# Fitting a helical minibinder to an MmpS family protein

A binder at this site has to match a chemically mixed surface. Its strands and loops offer exposed backbone groups that want hydrogen-bond partners, acidic and basic side chains, and some nonpolar patches. Covering any polar group displaces water, a cost the binder must repay with contacts of its own.

The target is an MmpS family membrane protein from Micromonosporaceae, possibly just one domain of it: MKRVMATVLIGATVLLSGACGSGDGGKHGEITYEVSGESGATADVTRVLPPEEGGNSSVTFAAQKLPLSQNARISKGTFEVRATASKGAATCRIVVDGKEADKRTGAPGKEVTCKATVAES

The starting design is a 75-residue minibinder: PSYVERLFMRLIRRYGGLGRRLYREALRYIRRRGLPLEDRIVKQQAQLFVEAIERMPGPSPAQMRQYFRQFLRLI

Predicted complex (target, then binder):
Amino acid sequence: MKRVMATVLIGATVLLSGACGSGDGGKHGEITYEVSGESGATADVTRVLPPEEGGNSSVTFAAQKLPLSQNARISKGTFEVRATASKGAATCRIVVDGKEADKRTGAPGKEVTCKATVAES
Amino acid sequence: PSYVERLFMRLIRRYGGLGRRLYREALRYIRRRGLPLEDRIVKQQAQLFVEAIERMPGPSPAQMRQYFRQFLRLI
Repeated sequence: MKRVMATVLIGATVLLSGACGSGDGGKHGEITYEVSGESGATADVTRVLPPEEGGNSSVTFAAQKLPLSQNARISKGTFEVRATASKGAATCRIVVDGKEADKRTGAPGKEVTCKATVAES
Repeated sequence: PSYVERLFMRLIRRYGGLGRRLYREALRYIRRRGLPLEDRIVKQQAQLFVEAIERMPGPSPAQMRQYFRQFLRLI
């Protein structure tokens, strides 16, 4: 059984009030990554970290249950998430400081990429 | 015990001294960053880390440290 509900405490419960909901989601100083798809789909999800967080490196979360929501601290740089759904199409979305910065839906079986650039004030 | 402590206790029970060393290193890093243990991102990433290790059939110490370093980079 492959499961990766690593974001369980955020996923289904926080859902869907546009970003993460109350409390911590979508708040000032945060970036939220969302990936959604067909009912029952999983996705391999890759986050590409800005240079200041560890250079130009990426972290992959295999076989994540969808919908998925992860949060990061906001900082200067380009933030990227890539997703390939196990079936159907994946939709990615990046929310910066509570405002949607990118949203894209990929073709079925294809990797979708969302990006956001945060400029220093 | 904190949520992060409960998560790491799962690794300590299974992996003994290595689990304890990773937990202490996590606490030192979190403290150095000035993050509260109840920080939402810390909790989320700690859960992801522990679950990733638990899914592995027989993770090596090197694999556990690799995933741990990724956890630190993400909080």

All structures here are models, and the effects on binding are estimates that no experiment has checked.

The starting binder meets the target mainly through helices 3 and 4 and nearby loops. Each step makes a mutation in the incumbent, the best design so far, and is compared with it. Both chains have a Gln70 and an Arg73, so ownership matters throughout.

## Step 1: p.Arg55Asp

Replacing Arg55 in binder helix 3 with aspartate leaves predicted binding about the same. Neither residue keeps a steady contact with the target, which probably explains why even a charge reversal goes unnoticed in this pose. The starting design remains the incumbent.

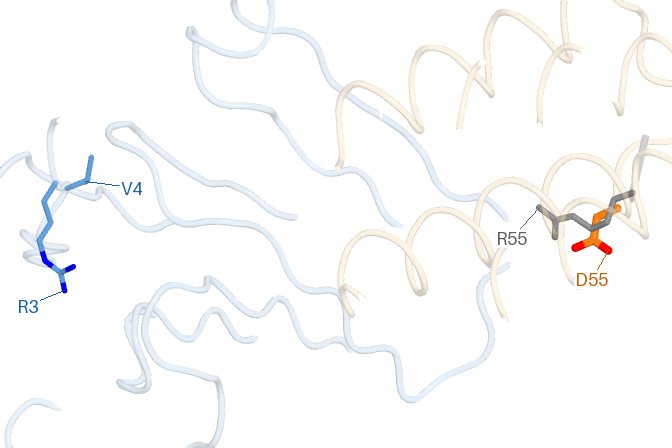
The p.Arg55Asp mutation, with the old side chain in gray, the new one in orange, and target residues Arg3 and Val4 in blue. These views use one predicted model apiece and draw its polar contacts as dashes; the text counts only contacts that most of the models share.

## Step 2: p.Leu74Ser

With serine in place of Leu74 in helix 4, the binder is predicted to bind far better. Leucine rested against the target's nonpolar Leu49, Val59 and Phe61. Serine instead hydrogen-bonds to target Arg47, and its backbone pairs with the backbone of target Arg73.

The binder also shifts. Its Gln45 gains hydrogen bonds to target Arg47 and the Asn71 backbone, and its Ala52 settles against target Phe61, while its Arg40 loses a hydrogen bond to Asn71. A small polar side chain seems to permit a better seating overall, so the benefit may extend well beyond serine's own bonds. This variant becomes the incumbent.

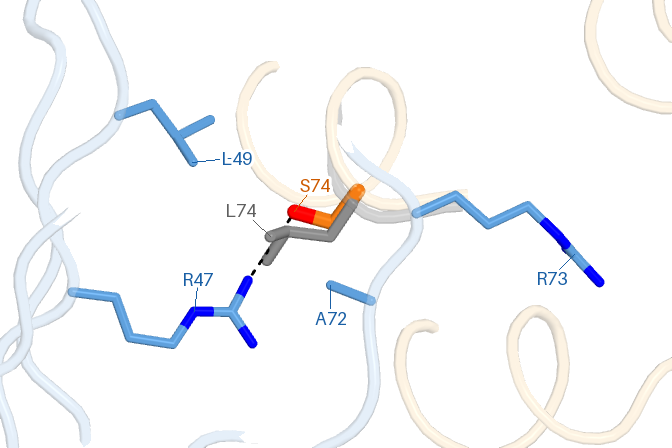
The p.Leu74Ser mutation near target Arg47, Leu49, Ala72 and Arg73, with the old binder overlaid on the new pose.

## Step 3: p.Gln70His

Histidine at binder position 70, also in helix 4, scores above the incumbent's glutamine. Gln70 hydrogen-bonded to the backbone of target Arg47 and touched Leu49 and Val59. His70 gives up that bond and lies against Arg47, Leu49 and Val59, while binder Tyr67 stops packing against target Thr60. The flat, rigid ring plausibly covers this largely nonpolar patch better than a flexible amide does. The new incumbent carries Ser74 and His70.

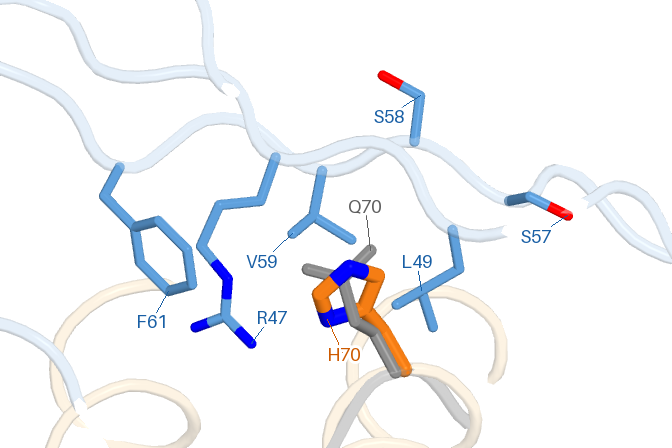
The p.Gln70His mutation with target Arg47, Leu49, Ser57, Ser58, Val59 and Phe61.

## Step 4: p.Arg73Leu

Changing the binder's Arg73 in helix 4 to leucine makes no clear difference to predicted binding. Arginine formed a salt bridge with target Glu52, hydrogen-bonded to Ser57 and the Pro50 backbone, and leaned on Leu49. Leucine retains Leu49, touches Glu53 and makes a backbone hydrogen bond to target Lys27, while binder Gln66 loses contact with target Asn56. The new contacts may offset the old, or the polar bonds may be worth little where water competes for them. Arg73 stays.

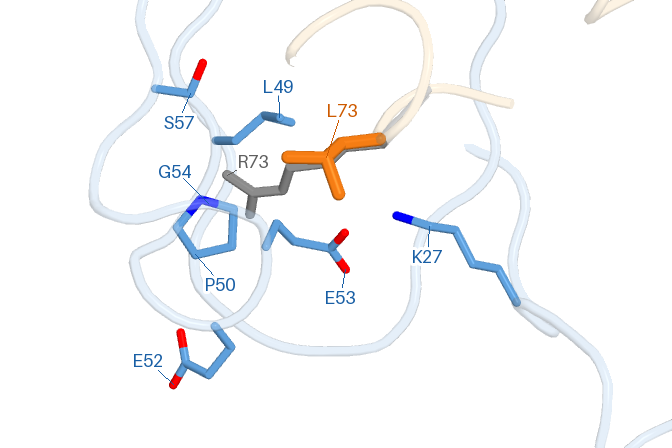
The p.Arg73Leu mutation with target Lys27, Leu49, Pro50, Glu52, Glu53, Gly54 and Ser57.

## Step 5: p.Tyr29Phe

Phenylalanine in place of Tyr29 in binder helix 2 scores level with the incumbent. The mutation removes only a hydroxyl group, and neither ring engages the target consistently, so there is little at the interface to gain or lose. Tyr29 is retained.

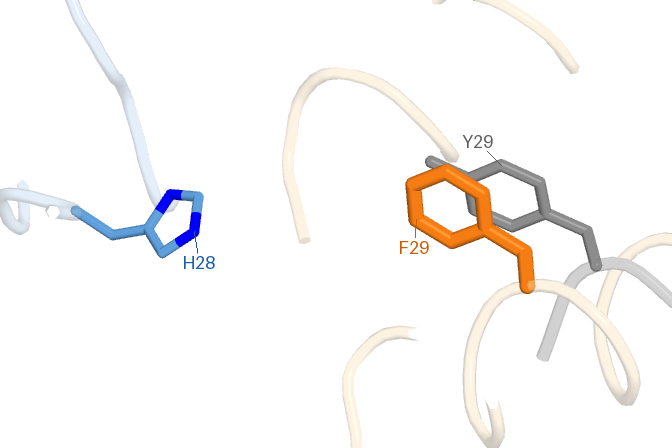
The p.Tyr29Phe mutation with target His28.

## Step 6: p.Gln45Phe

Putting phenylalanine at position 45 in helix 3 makes the binder much less likely to bind, by the model. Gln45 hydrogen-bonded to target Arg47 and the Asn71 backbone, whereas the variant cannot be placed reliably on the target. An amide can both donate and accept hydrogen bonds. A phenyl ring replaces neither role and may also crowd these polar partners. The incumbent keeps Gln45.

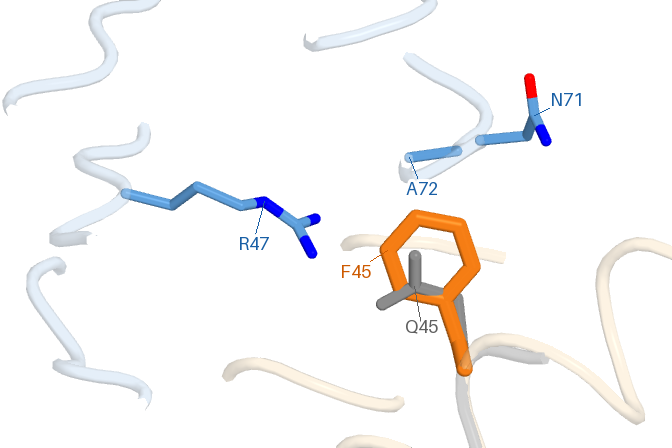
The p.Gln45Phe variant overlaid on the earlier pose, with target Arg47, Asn71 and Ala72.

## Step 7: p.Asp39Phe

The binder is predicted to bind far worse when Asp39, in the loop before helix 3, becomes phenylalanine. Aspartate formed a salt bridge with target Arg73, and with phenylalanine the model finds no dependable arrangement of the complex. Losing the charge pair is a likely cause, although a bulky hydrophobic residue could also disturb the loop. The mutation is discarded.

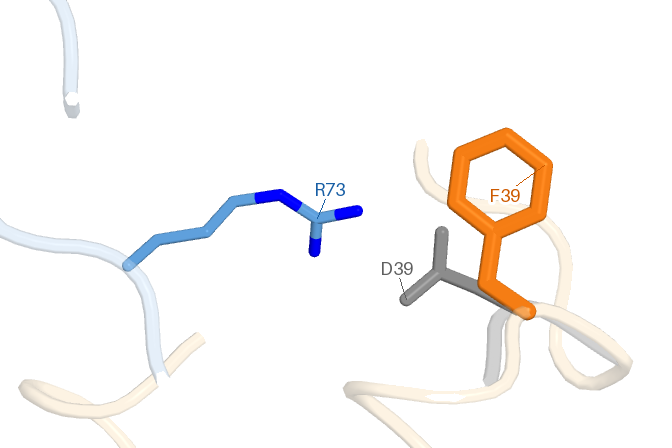
The p.Asp39Phe variant overlaid on the earlier pose, with target Arg73.

## Step 8: p.Arg69Asn

Swapping Arg69 in helix 4 for asparagine leaves the binder about as likely to bind, by the model. Arginine reached a target loop, pairing with Glu52 and hydrogen-bonding to the backbone of Glu53 and Gly54. The shorter asparagine holds no lasting contact. These bonds apparently add little, perhaps because the glycine-rich loop is mobile and well solvated. The incumbent is unchanged.

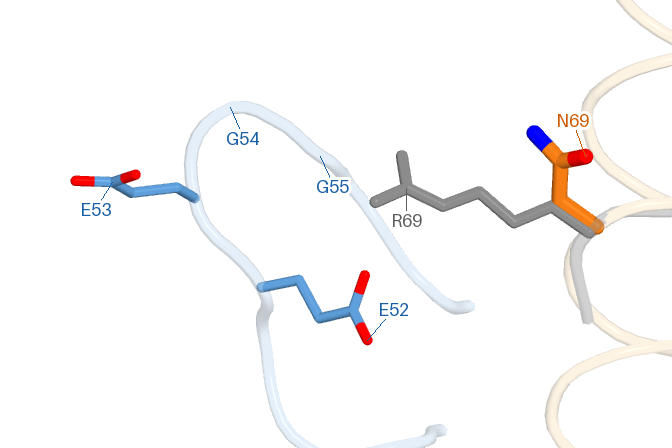
The p.Arg69Asn mutation with target Glu52, Glu53, Gly54 and Gly55.

## Step 9: p.Arg33Asp

Aspartate at position 33 in helix 2 scores on a par with the incumbent. Binder Arg33 sat near target Arg73, placing positive charges close together. Asp33 removes that pairing but forms no steady contact of its own. Any repulsion was probably weak, and an opposite charge does not guarantee a salt bridge. Arg33 remains.

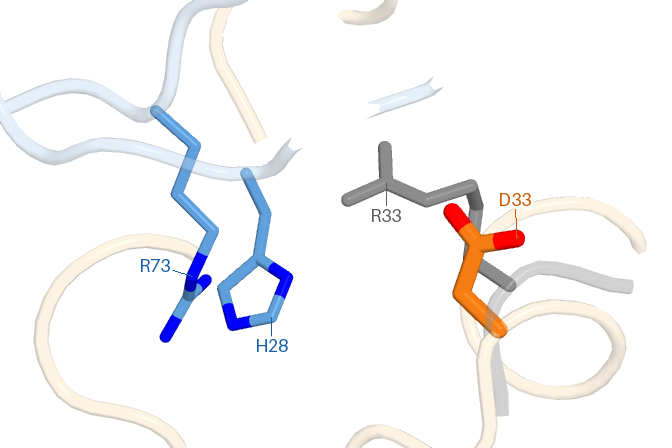
The p.Arg33Asp mutation with target His28 and Arg73.

## Step 10: p.Arg69Leu

When binder Arg69 becomes leucine, predicted binding is essentially unchanged. As with asparagine, the links to target Glu52, Glu53 and Gly54 vanish and nothing persistent replaces them. Since both a polar and a nonpolar substitute are tolerated, this helix 4 position seems to carry little of the interface. The incumbent stands.

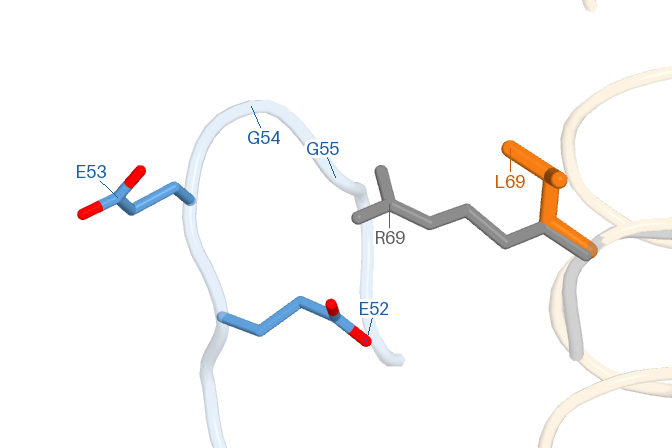
The p.Arg69Leu mutation with target Glu52, Glu53, Gly54 and Gly55.

## Step 11: p.Gln45Tyr

Tyrosine in place of binder Gln45 scores far below the incumbent. The hydrogen bonds to target Arg47 and Asn71 disappear, the binder moves, and Tyr45 only grazes target Gln64. Binder Gln44 also loses a hydrogen bond to target Asn71, and binder Gln66 leaves target Asn56. Adding a hydroxyl does not rescue the aromatic ring, which suggests that this helix 3 position needs glutamine's size and geometry as well as its polarity. Gln45 stays.

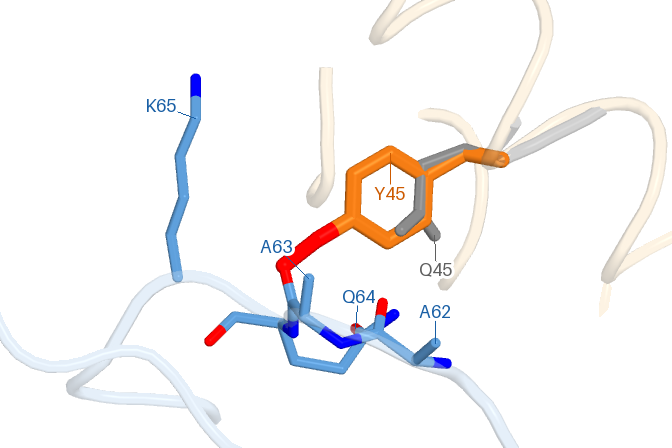
The p.Gln45Tyr mutation near target Ala62, Ala63, Gln64 and Lys65, with the old binder overlaid on the new pose.

## Step 12: p.Ile75Val

Trimming the binder's C-terminal Ile75 to valine has no evident effect on predicted binding. Both residues hydrogen-bond to target Arg73 through their own backbone, an interaction that should not need isoleucine's extra carbon. Ile75 is kept.

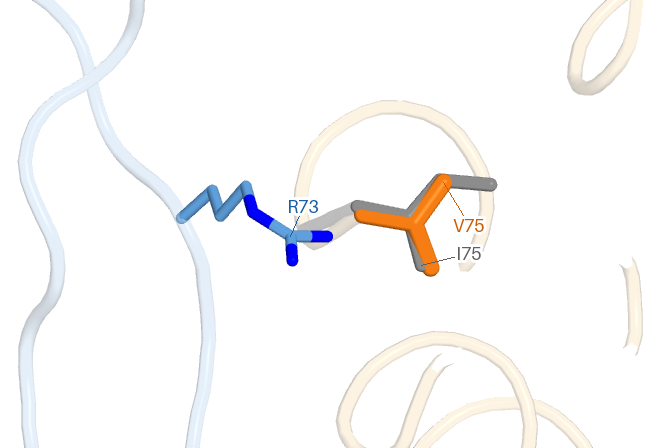
The p.Ile75Val mutation with target Arg73.

## Step 13: p.Gln44Pro

With proline replacing Gln44 in helix 3, the design is far less likely to bind, by the model. Glutamine hydrogen-bonded to target Asn71 and to the backbone at Ser69 and Asn71, while resting against target Gln70. Proline maintains none of this.

The effects reach helix 4, where binder Gln66 loses target Asn56, and binder Arg73 trades target Leu49 and Pro50 for a contact with Glu53. Proline lacks a backbone NH and tends to distort helices, so lost bonds and altered shape may both contribute. The mutation is dropped.

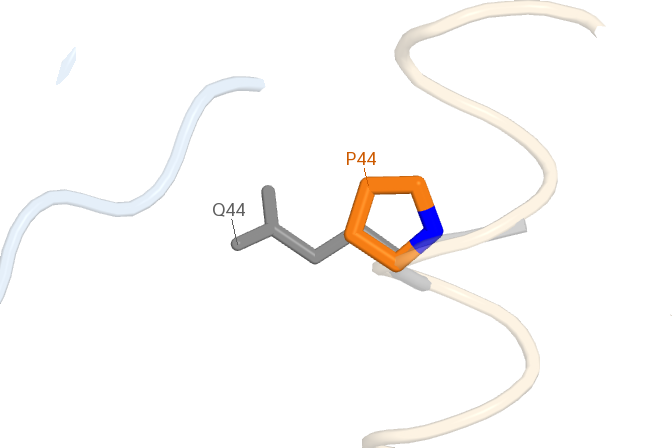
The p.Gln44Pro mutation, with the old binder overlaid on the new pose and no target residue near enough to be drawn.

## Step 14: p.Arg55Met

Methionine at binder position 55 scores about even with the incumbent. In the current pose, Arg55 hydrogen-bonds to the backbone of target Ala62, and methionine substitutes a nonpolar contact with the same residue. Together with the earlier aspartate result, this suggests an undemanding spot on helix 3. Arg55 is left in place.

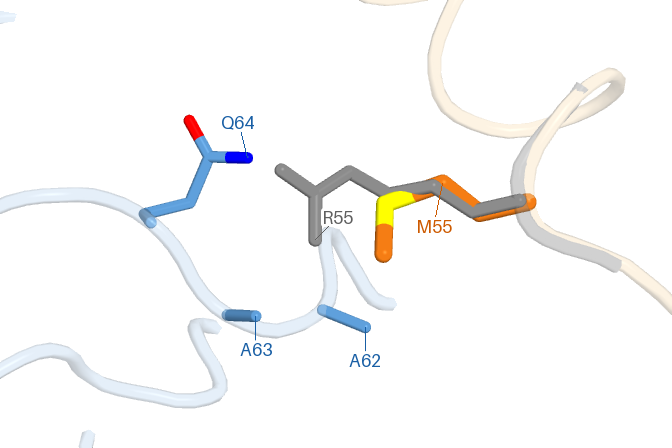
The p.Arg55Met mutation with target Ala62, Ala63 and Gln64.

## Step 15: p.Ile75Tyr

Enlarging the terminal Ile75 to tyrosine gives a binder predicted to bind much worse. Isoleucine made a backbone hydrogen bond to target Arg73, but the tyrosine variant has no trustworthy docked position. A backbone contact alone does not explain this. Since valine is tolerated, the large ring may simply lack room when the binder's tail lies against the target. The incumbent holds.

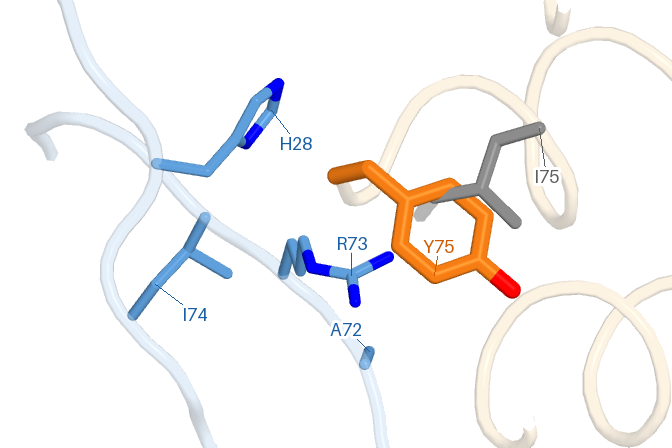
The p.Ile75Tyr variant overlaid on the earlier pose, with target His28, Ala72, Arg73 and Ile74.

## Step 16: p.Gln66Leu

Exchanging Gln66 in helix 4 for leucine leaves predicted binding roughly where it was. Glutamine lay against target Asn56 and hydrogen-bonded to the Ser58 backbone. Leucine preserves only the Asn56 contact, so the hydrogen bond appears dispensable. The mutation is not carried forward.

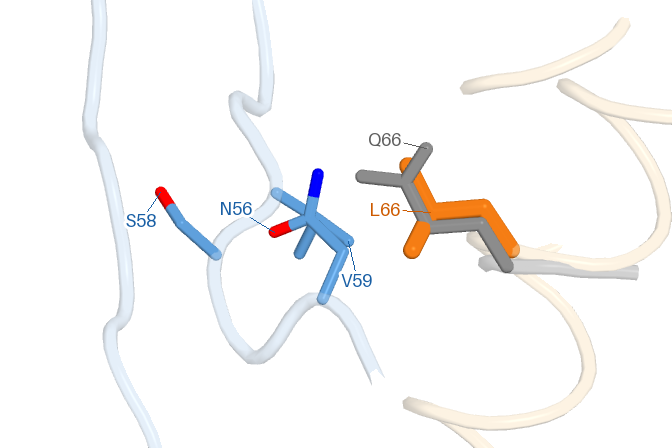
The p.Gln66Leu mutation with target Asn56, Ser58 and Val59.

## The resulting design

The best design combines p.Leu74Ser and p.Gln70His: PSYVERLFMRLIRRYGGLGRRLYREALRYIRRRGLPLEDRIVKQQAQLFVEAIERMPGPSPAQMRQYFRHFLRSI

It is predicted to bind far better than the starting design, and its interface is modeled with confidence.

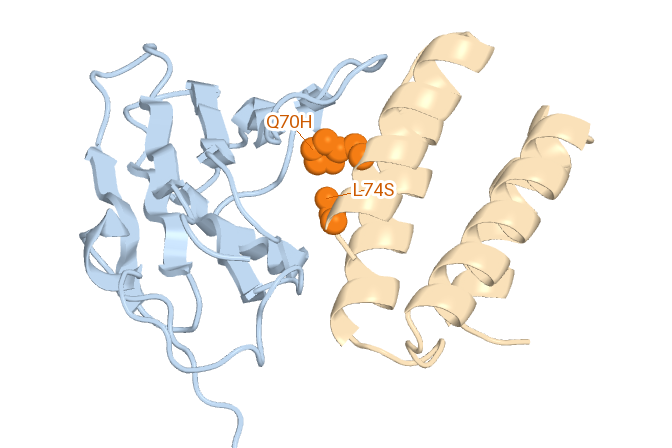
The final complex, with the target in pale blue, the binder in pale orange, and the side chains that differ from the start as orange spheres.

## What this target wants from a binder

The predictions favor polar anchors along the target strand from Ser69 to Arg73 and at target Arg47. On the binder, that means glutamines at 44 and 45 for hydrogen bonding, an acidic residue at 39 facing target Arg73, and a small polar residue at 74. The evidence at 39 and 44 rests on one drastic substitution each, so gentler alternatives remain open.

Beside these anchors, the model prefers histidine to glutamine at binder position 70, covering target Arg47, Leu49 and Val59, and a compact aliphatic residue at 75. Binder Ile41, Leu48, Ala52 and Tyr67 add packing, though none is tested by mutation.

Binder positions 29, 33, 55, 66, 69 and 73 tolerate the substitutions tried, even where salt bridges or hydrogen bonds are lost. The predictions argue against phenylalanine at 39, aromatic rings at 45, proline at 44, tyrosine at 75, and leucine at 74 despite its apparently well-matched hydrophobic contacts.